# Side-chain replacements in a minibinder for a DUF5085 family protein

The binder covers a patch of β-strands and neighbouring loops on a DUF5085 family protein. It is 70 residues long and meets this surface with a strand, loops and helices of its own.

Target: MGDYGSQINESSLLLFNVLSRTEVIEKELWLERTEELKMMAIRHSLYPMGPLVMTMEQIPEDESKTRFTFYLPLNGKYHPDPEDGCSFLPALTLEHTLSVRHHEEGKPFSASYEEMECYAREHHLSVKKPVYHVMIPVYGDYFAEIHMPVG

Starting binder: SKLSLKEQIEKLVKEVQEASEKYGYNIYEPIEVKVAGLLVKVYPSGPGPMSEERLEKLRELLRKIIEKYQ

Co-folded model of the target and the binder:
């Protein structure tokens, strides 16, 4: 199916049995670190049961680093060891978001955020943080389905 | 009696999750349902992997669940 253009939807997003980890790393390392998170689940006899979801926050004191929170839905309950630096969430629930598929390679996420903020103003919705990115693999790359929480 | 939007979503999510736990599920295709204009996207969790027979039963059950909200 061809892409008929990006449309902003009002959405809900629900994930279950979510392994979560927050890391402050160089932006380019996100894929490697999420693969490590998947391997950690596998070593506990679990496996991913949906797409990785992530948030990104700038670190004002260190522009080379990004604070990522990764959310990996699993097929069952994960019991983290204290030393793993992980949390387990029975569910991640975003009850009301604006969502859009960010297809364009080389286009910064900020372009999509601006469109969504404009939509929010037109529809009298208050934008909330953080912004969630559902990372969907597509033949050797990823696209993001962006979820901007609103109220 | 009428359910609020939140209650409708919670009921849908519960039904989808129960179906997924019984029959397993694939990992990259959400269940998408419009509920009162809101596009609800659910990634259920269940005991994979599953046989083709179980997948077909899951598809049938999910179709019936979705029809309640169309």
């Amino acid at each position: 199916m061809g892409d008929y253009g990006s449309q902003i939807n009002e959405s809900s997003l629900l994930l279950f049995n979510v392994l979560s980890r927050t890391e402050v790393i160089e932006k380019e390392l996100w894929l490697e670190r999420t693969e490590e998170l998947k391997m950690m689940a596998i070593r506990h006899s679990l496996y991913p049961m949906g797409p990785l979801v992530m948030t990104m926050e700038q670190i004002p004191e260190d522009e080379s680093k990004t604070r990522f929170t990764f959310y990996l839905p699993l097929n069952g309950k994960y019991h983290p060891d204290p030393e793993d630096g992980c949390s387990f969430l029975p569910a991640l629930t975003l009850e009301h978001t604006l969502s859009v598929r960010h297809h364009e390679e080389g286009k910064p996420f900020s372009a999509s955020y601006e469109e969504m903020e404009c939509y929010a103003r037109e529809h009298h919705l208050s934008v909330k943080k953080p912004v969630y990115h559902v990372m969907i693999p597509v033949y050797g790359d990823y696209f993001a389905e962006i979820h901007m929480p609103v109220g | 009696s009428k359910l609020s939007l939140k209650e409708q979503i919670e009921k849908l999510v519960k039904e989808v999750q129960e179906a997924s736990e019984k029959y397993g599920y694939n990992i990259y295709e959400p269940i998408e349902v419009k509920v009162a204009g809101l596009l609800v996207k659910v990634y259920p969790s269940g005991p994979g992997p599953m046989s083709e027979e179980r997948l077909e039963k899951l598809r049938e059950l999910l179709r019936k669940i979705i029809e309640k909200y169309q």

Structures and outcomes alike are computed, not measured in an assay. Each mutant is built on and compared with the reference, the best design so far, which changes only where stated.

## Y25G and L38I

Binder loop residue Y25 grazes target M49, and strand residue L38 packs on target E10 and S11. Is the Y25G, L38I mutant predicted to bind better than the reference, worse or the same?

Prediction: Far better, and this mutant becomes the reference. Both positions keep the same partners. Branched isoleucine may favor the strand, or glycine may relax the loop, but their effects cannot be separated.

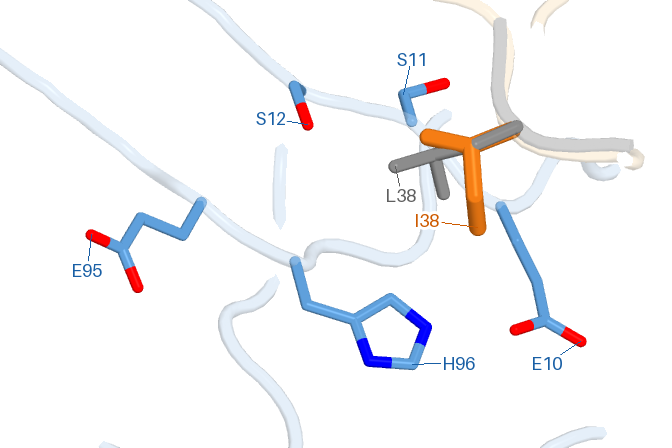
L38I near target E10, S11, S12, E95 and H96, with the old side chain gray, the new one orange and target residues blue. In every panel, a dashed line is a polar contact in that particular model; some don't hold up in repeat predictions, and the text doesn't count them.

## L39N

Binder L39 packs on target N9 and forms backbone hydrogen bonds with target E10 and S12. Does L39N improve the modelled fit?

Prediction: No, binding worsens. The hydrogen bonds survive and binder K41 gains target L13, but the N9 packing goes. Asparagine, a poor strand former, may support this segment less well.

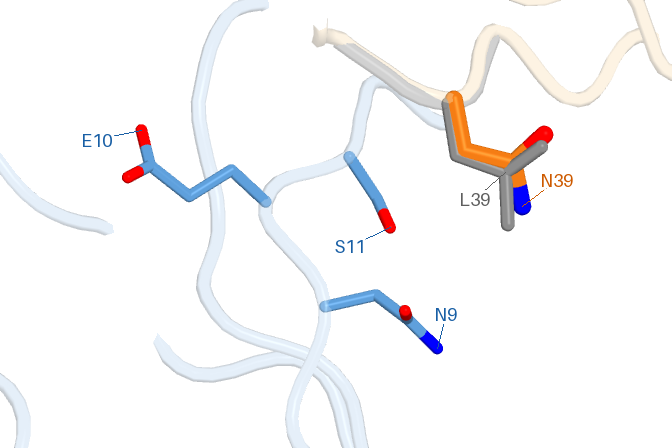
L39N near target N9, E10 and S11.

## Q8A and V40L

Binder Q8, in the first helix, has no steady target contact, while strand residue V40 packs on target S12. What would you expect from Q8A with V40L?

Prediction: Expect much weaker binding. A8 stays clear of the target and L40 still meets S12. The first helix gains contacts elsewhere, but binder K6 loses its salt bridge to target E95. Leucine may fit poorly here, though Q8A could contribute.

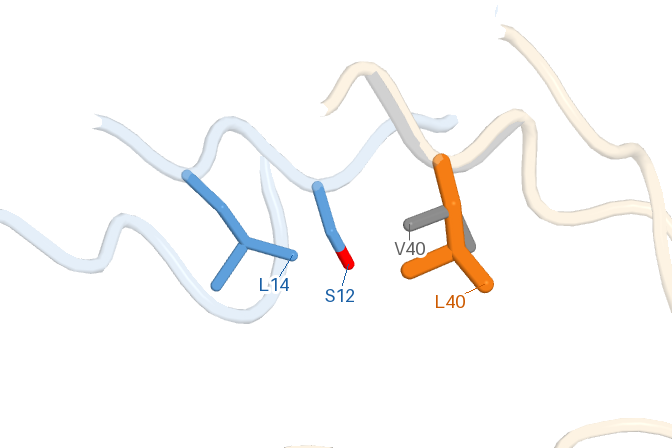
V40L near target S12 and L14.

## S1M

Binder S1 begins the chain and has no steady target contact. Would S1M change predicted binding?

Prediction: No, essentially not. Methionine also stays off the target, which probably explains the indifference.

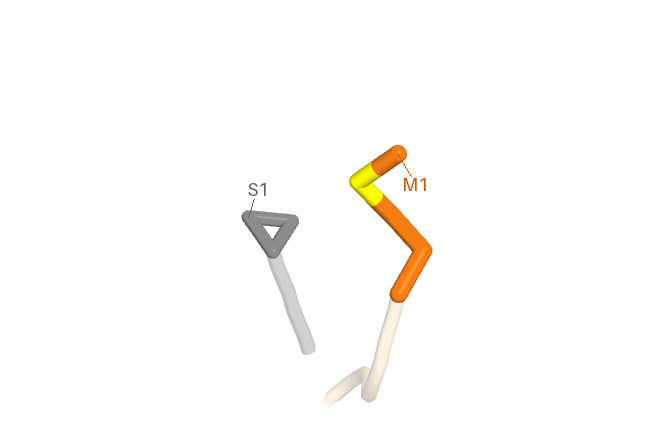
S1M, with no target residue close enough to draw.

## L39M and P47N

Binder L39 packs on target N9, and loop residue P47 brushes target Y47 and N75. With L39M and P47N, is binding predicted to be tighter?

Prediction: No, it is much weaker. M39 keeps the backbone hydrogen bonds but trades N9 for target S11. N47 touches the target only lightly, and binder K6 loses its salt bridge. Removing proline may loosen the loop, but either replacement could be responsible.

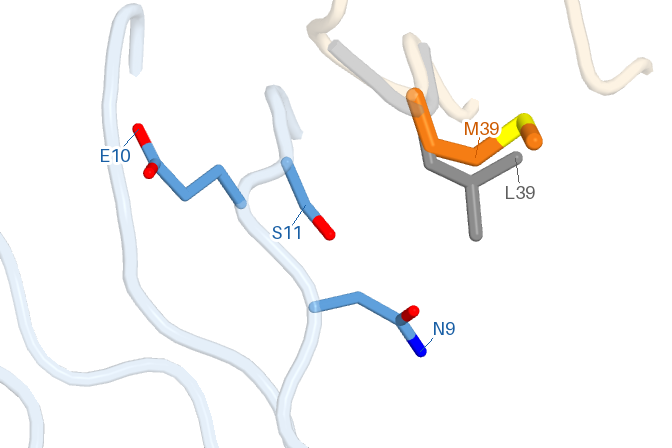
L39M near target N9, E10 and S11.

## V13M and P49F

Binder V13, in the first helix, packs on target L14 and F16, and loop residue P49 rests on target Y47. Could V13M with P49F weaken the modelled interaction?

Prediction: Yes, it likely weakens it greatly. M13 keeps both partners, whereas F49 has no steady contact. That points tentatively to the proline, without clearing V13M.

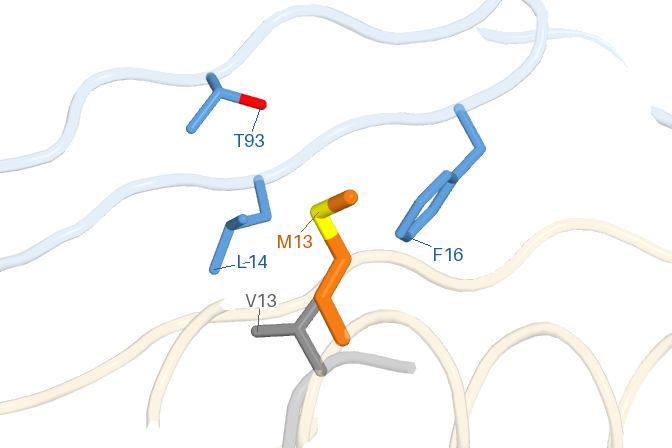
V13M near target L14, F16 and T93.

## P49E

Binder P49, which lies against target Y47, is now replaced alone. Is P49E predicted to be better, worse or the same?

Prediction: Far worse. Glutamate makes no steady contact, and binder K6 loses its salt bridge. Neither phenylalanine nor glutamate keeps the Y47 contact, suggesting that proline's ring both packs there and shapes the loop.

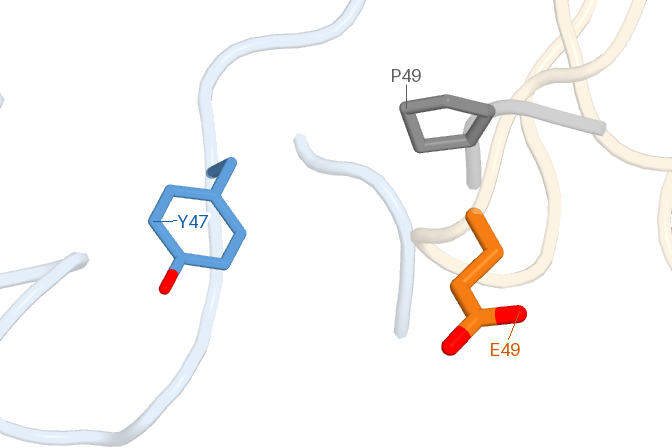
P49E near target Y47.

## K6R and I38Y

Binder K6, in the first helix, packs and forms a salt bridge with target E95. Binder I38 packs on target E10 and S11. Do K6R and I38Y improve modelled complementarity?

Prediction: No, binding worsens sharply. R6 only grazes E95, and Y38 leaves its partners to pack and hydrogen-bond with target H96. Tyrosine may be too bulky for the original site, though neither replacement is isolated.

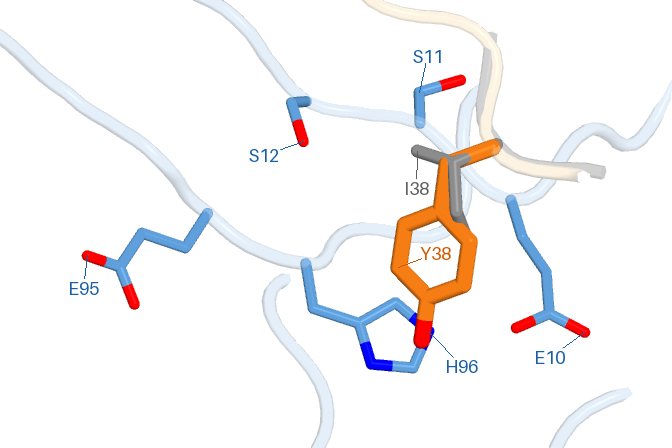
I38Y near target E10, S11, S12, E95 and H96.

## Y28F

Binder loop residue Y28 packs on target M49 in this reference. What would you expect from Y28F?

Prediction: Expect weaker binding. F28 has no steady target contact. The missing hydroxyl may help position the ring, although no hydrogen bond to the target explains this.

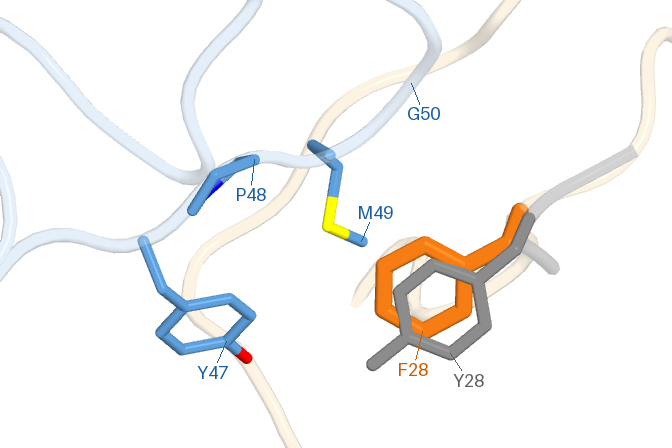
Y28F near target Y47, P48, M49 and G50.

## V40A

Binder V40 packs on target S12, between residues that hydrogen-bond to the target's backbone. Would V40A make any difference to predicted binding?

Prediction: Yes, it binds far more weakly, and no reliable bound arrangement emerges. Since the leucine-bearing mutant also fares badly, valine's size and strand-favoring branch probably both matter.

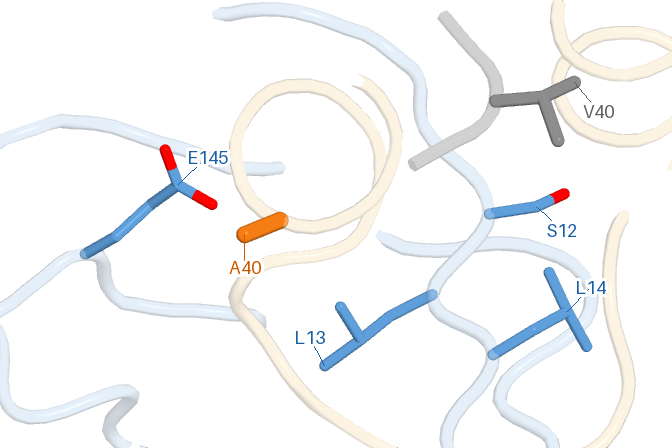
V40A, laid onto the earlier design's pose, near target S12, L13, L14 and E145.

## Y43Q

Binder strand residue Y43 packs on target L13, L15 and P51, with a backbone hydrogen bond to target L14. Is Y43Q predicted to bind more tightly?

Prediction: No, binding is much weaker. Q43 keeps the backbone bond and L15, touches target M49 and G50, and hydrogen-bonds to the M49 backbone, but loses L13 and P51. A slim polar chain probably cannot replace a ring on this hydrophobic patch.

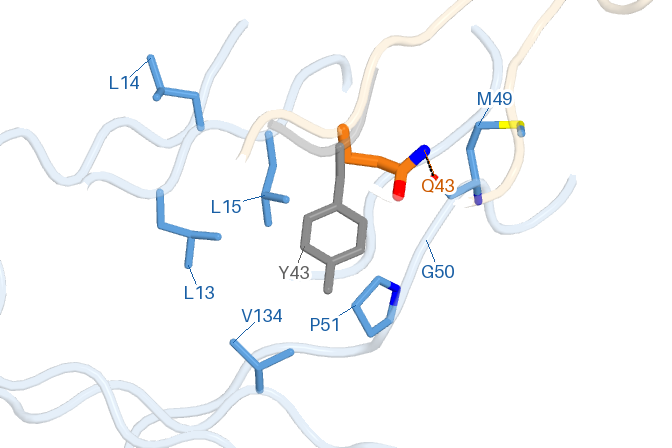
Y43Q near target L13, L15, M49, G50 and P51.

## Q17L

Binder Q17, in the first helix, packs on target F16. Could Q17L weaken the modelled interaction?

Prediction: Unlikely; it should strengthen it, and this mutant becomes the reference. L17 has no steady target contact, but the binder shifts. Its I27 gains target M49 and G50, its Y28 gains target P51, and its K6 lets go of target E95. The benefit seems indirect, perhaps through packing within the binder.

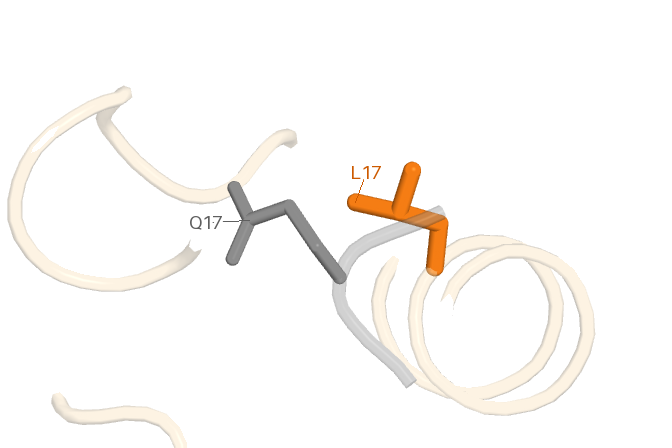
Q17L, with the old binder laid onto the new pose and no target residue close enough to draw.

## I27D and R54N

Binder loop residue I27 packs on target M49 and G50, and R54, in the second helix, packs on target F16. Is the I27D, R54N mutant predicted to be better, worse or the same?

Prediction: About the same. D27 keeps M49 but loses G50, N54 keeps F16, and binder K57 gains target P90. Both positions may be tolerant, or the effects may cancel.

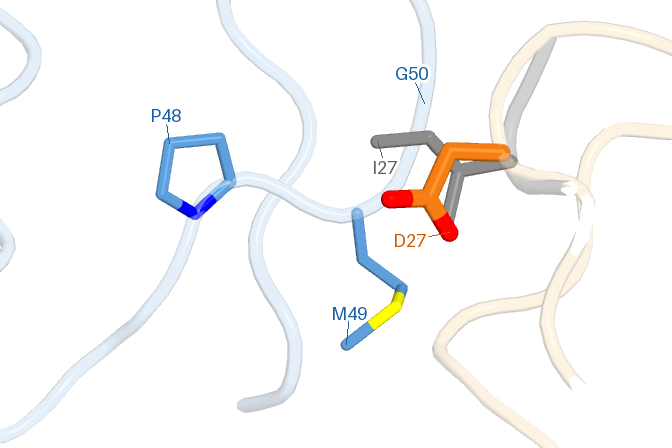
I27D near target P48, M49 and G50.

## L58F

Binder L58, in the second helix, packs on target L14. Does L58F improve the modelled fit?

Prediction: No, binding worsens greatly. F58 has no steady contact and the binder shifts. Its first helix gains contacts, but its I38, M50 and E53 lose target H96, F16 and K77, respectively. The ring is probably too large for leucine's place.

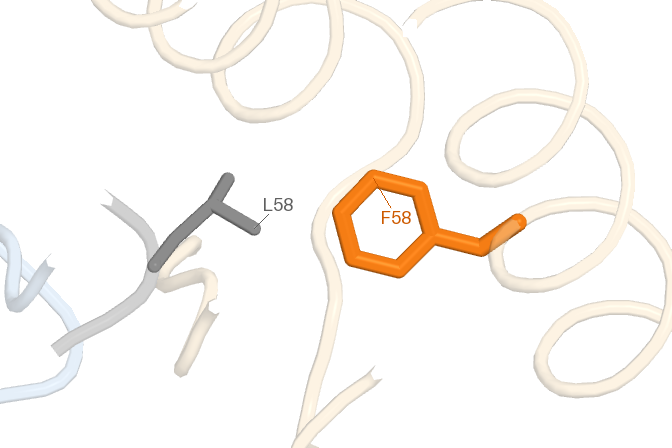
L58F, with the old binder laid onto the new pose and no target residue close enough to draw.

## G48K

Binder G48 sits in a loop between two prolines, with no steady target contact. What would you expect from G48K?

Prediction: Expect stronger binding, probably, so this mutant becomes the reference. K48 makes no steady contact either, but binder Y23 now packs on target M49 and hydrogen-bonds to its backbone. Binder S45 trades hydrogen bonds with target N17 and L74 for one to the target F16 backbone, and binder V42 loses target L14. Replacing flexible glycine may reshape the loop.

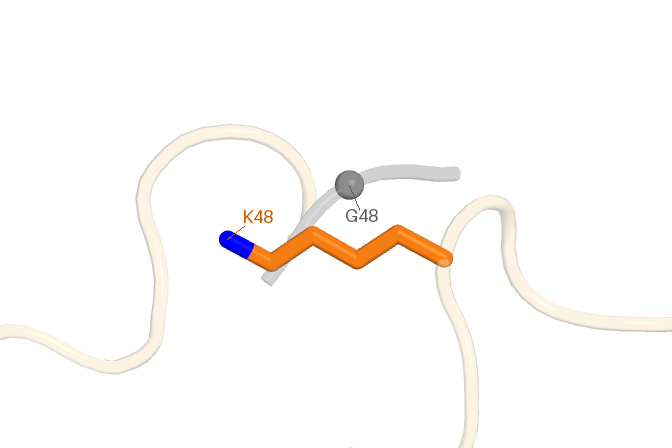
G48K, with no target residue close enough to draw.

## L39Y and E53D

Binder L39 now holds target E10 and S12 through its backbone alone. Binder E53, in the second helix, forms a salt bridge with target K77. Would L39Y with E53D alter predicted binding?

Prediction: Yes, it becomes far weaker. Y39 keeps the backbone bonds and reaches target N9, but D53 loses the bridge, perhaps being too short. The binder shifts and its Y23 leaves target M49. Either replacement could be the cause.

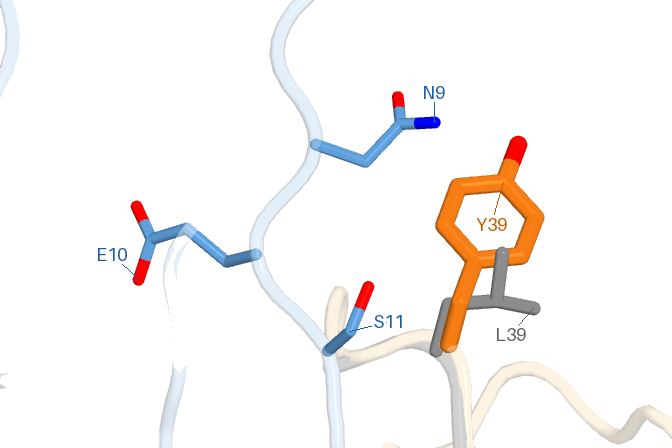
L39Y near target N9, E10 and S11.

## K64R and Y69S

In the binder's second helix, K64 forms a salt bridge with target E95, and Y69 packs and hydrogen-bonds with target H96. With K64R and Y69S, is binding predicted to be tighter?

Prediction: No, it is essentially unchanged. R64 keeps the bridge and adds packing on E95, while S69 loses H96. That contact may be dispensable, or arginine may compensate.

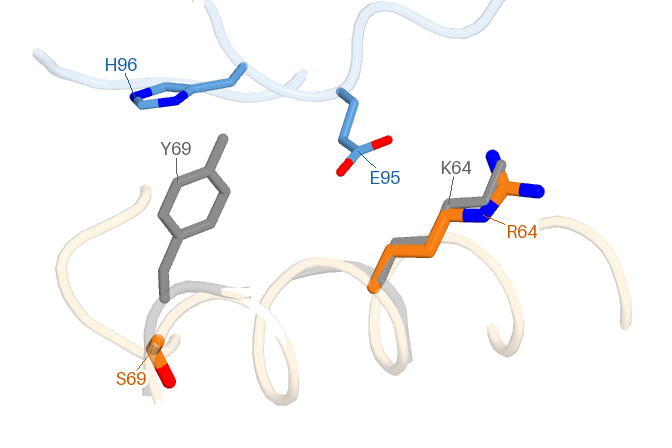
K64R and Y69S near target E95 and H96.

## S45H and L61A

Binder loop residue S45 hydrogen-bonds with target F16 and N17 and packs on target M49 and P73. Binder L61, in the second helix, packs on target S12, L14, T93 and E95. Could S45H with L61A weaken the modelled interaction?

Prediction: Yes, it likely weakens it greatly. H45 merely brushes M49, A61 keeps only L14, and binder Y23 and M50 lose their contacts. Histidine may crowd a tight site while alanine leaves a gap, but their shares are unknown.

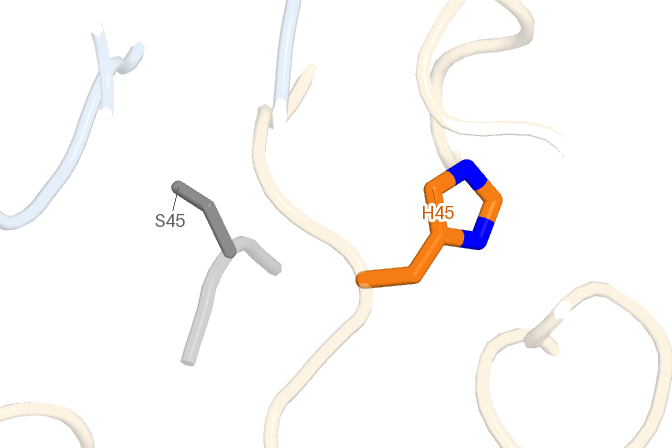
S45H, with the old binder laid onto the new pose and no target residue close enough to draw.

## What this target wants

The best design carries Q17L, Y25G, L38I and G48K. It has a confidently modelled interface and is predicted to bind far better than the starting binder.

Final binder: SKLSLKEQIEKLVKEVLEASEKYGGNIYEPIEVKVAGILVKVYPSGPKPMSEERLEKLRELLRKIIEKYQ

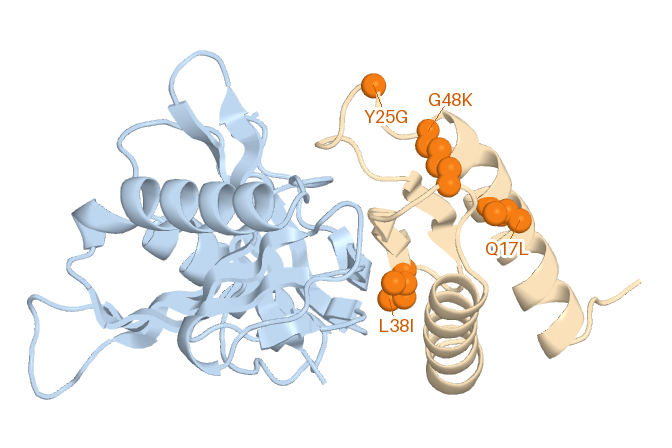
The final complex, with the target pale blue, the binder pale orange and side chains that differ from the start as orange spheres.

The predictions favor a binder strand whose L39, K41 and Y43 pair through their backbone with target E10, S12 and L14, while K41 also forms a salt bridge with target E145. Along this strand they favor leucine over asparagine at 39, compact valine at 40 and a ring at 43 for target L13, L15 and P51. Isoleucine at 38 has support only in combination.

On the second helix, they favor leucine at 58 against target L14. Less certainly, they support leucine at 61, glutamate at 53 for target K77 and a positive charge at 64 for target E95. In the loops they favor tyrosine at 28, proline at 49 and, tentatively, small serine at 45. Leucine at 17 and lysine at 48 appear to help indirectly, each bringing a binder loop against target M49.

The changes to avoid, by these predictions, are resizing binder V40, enlarging L58, removing the ring of Y43 or the hydroxyl of Y28, and replacing P49.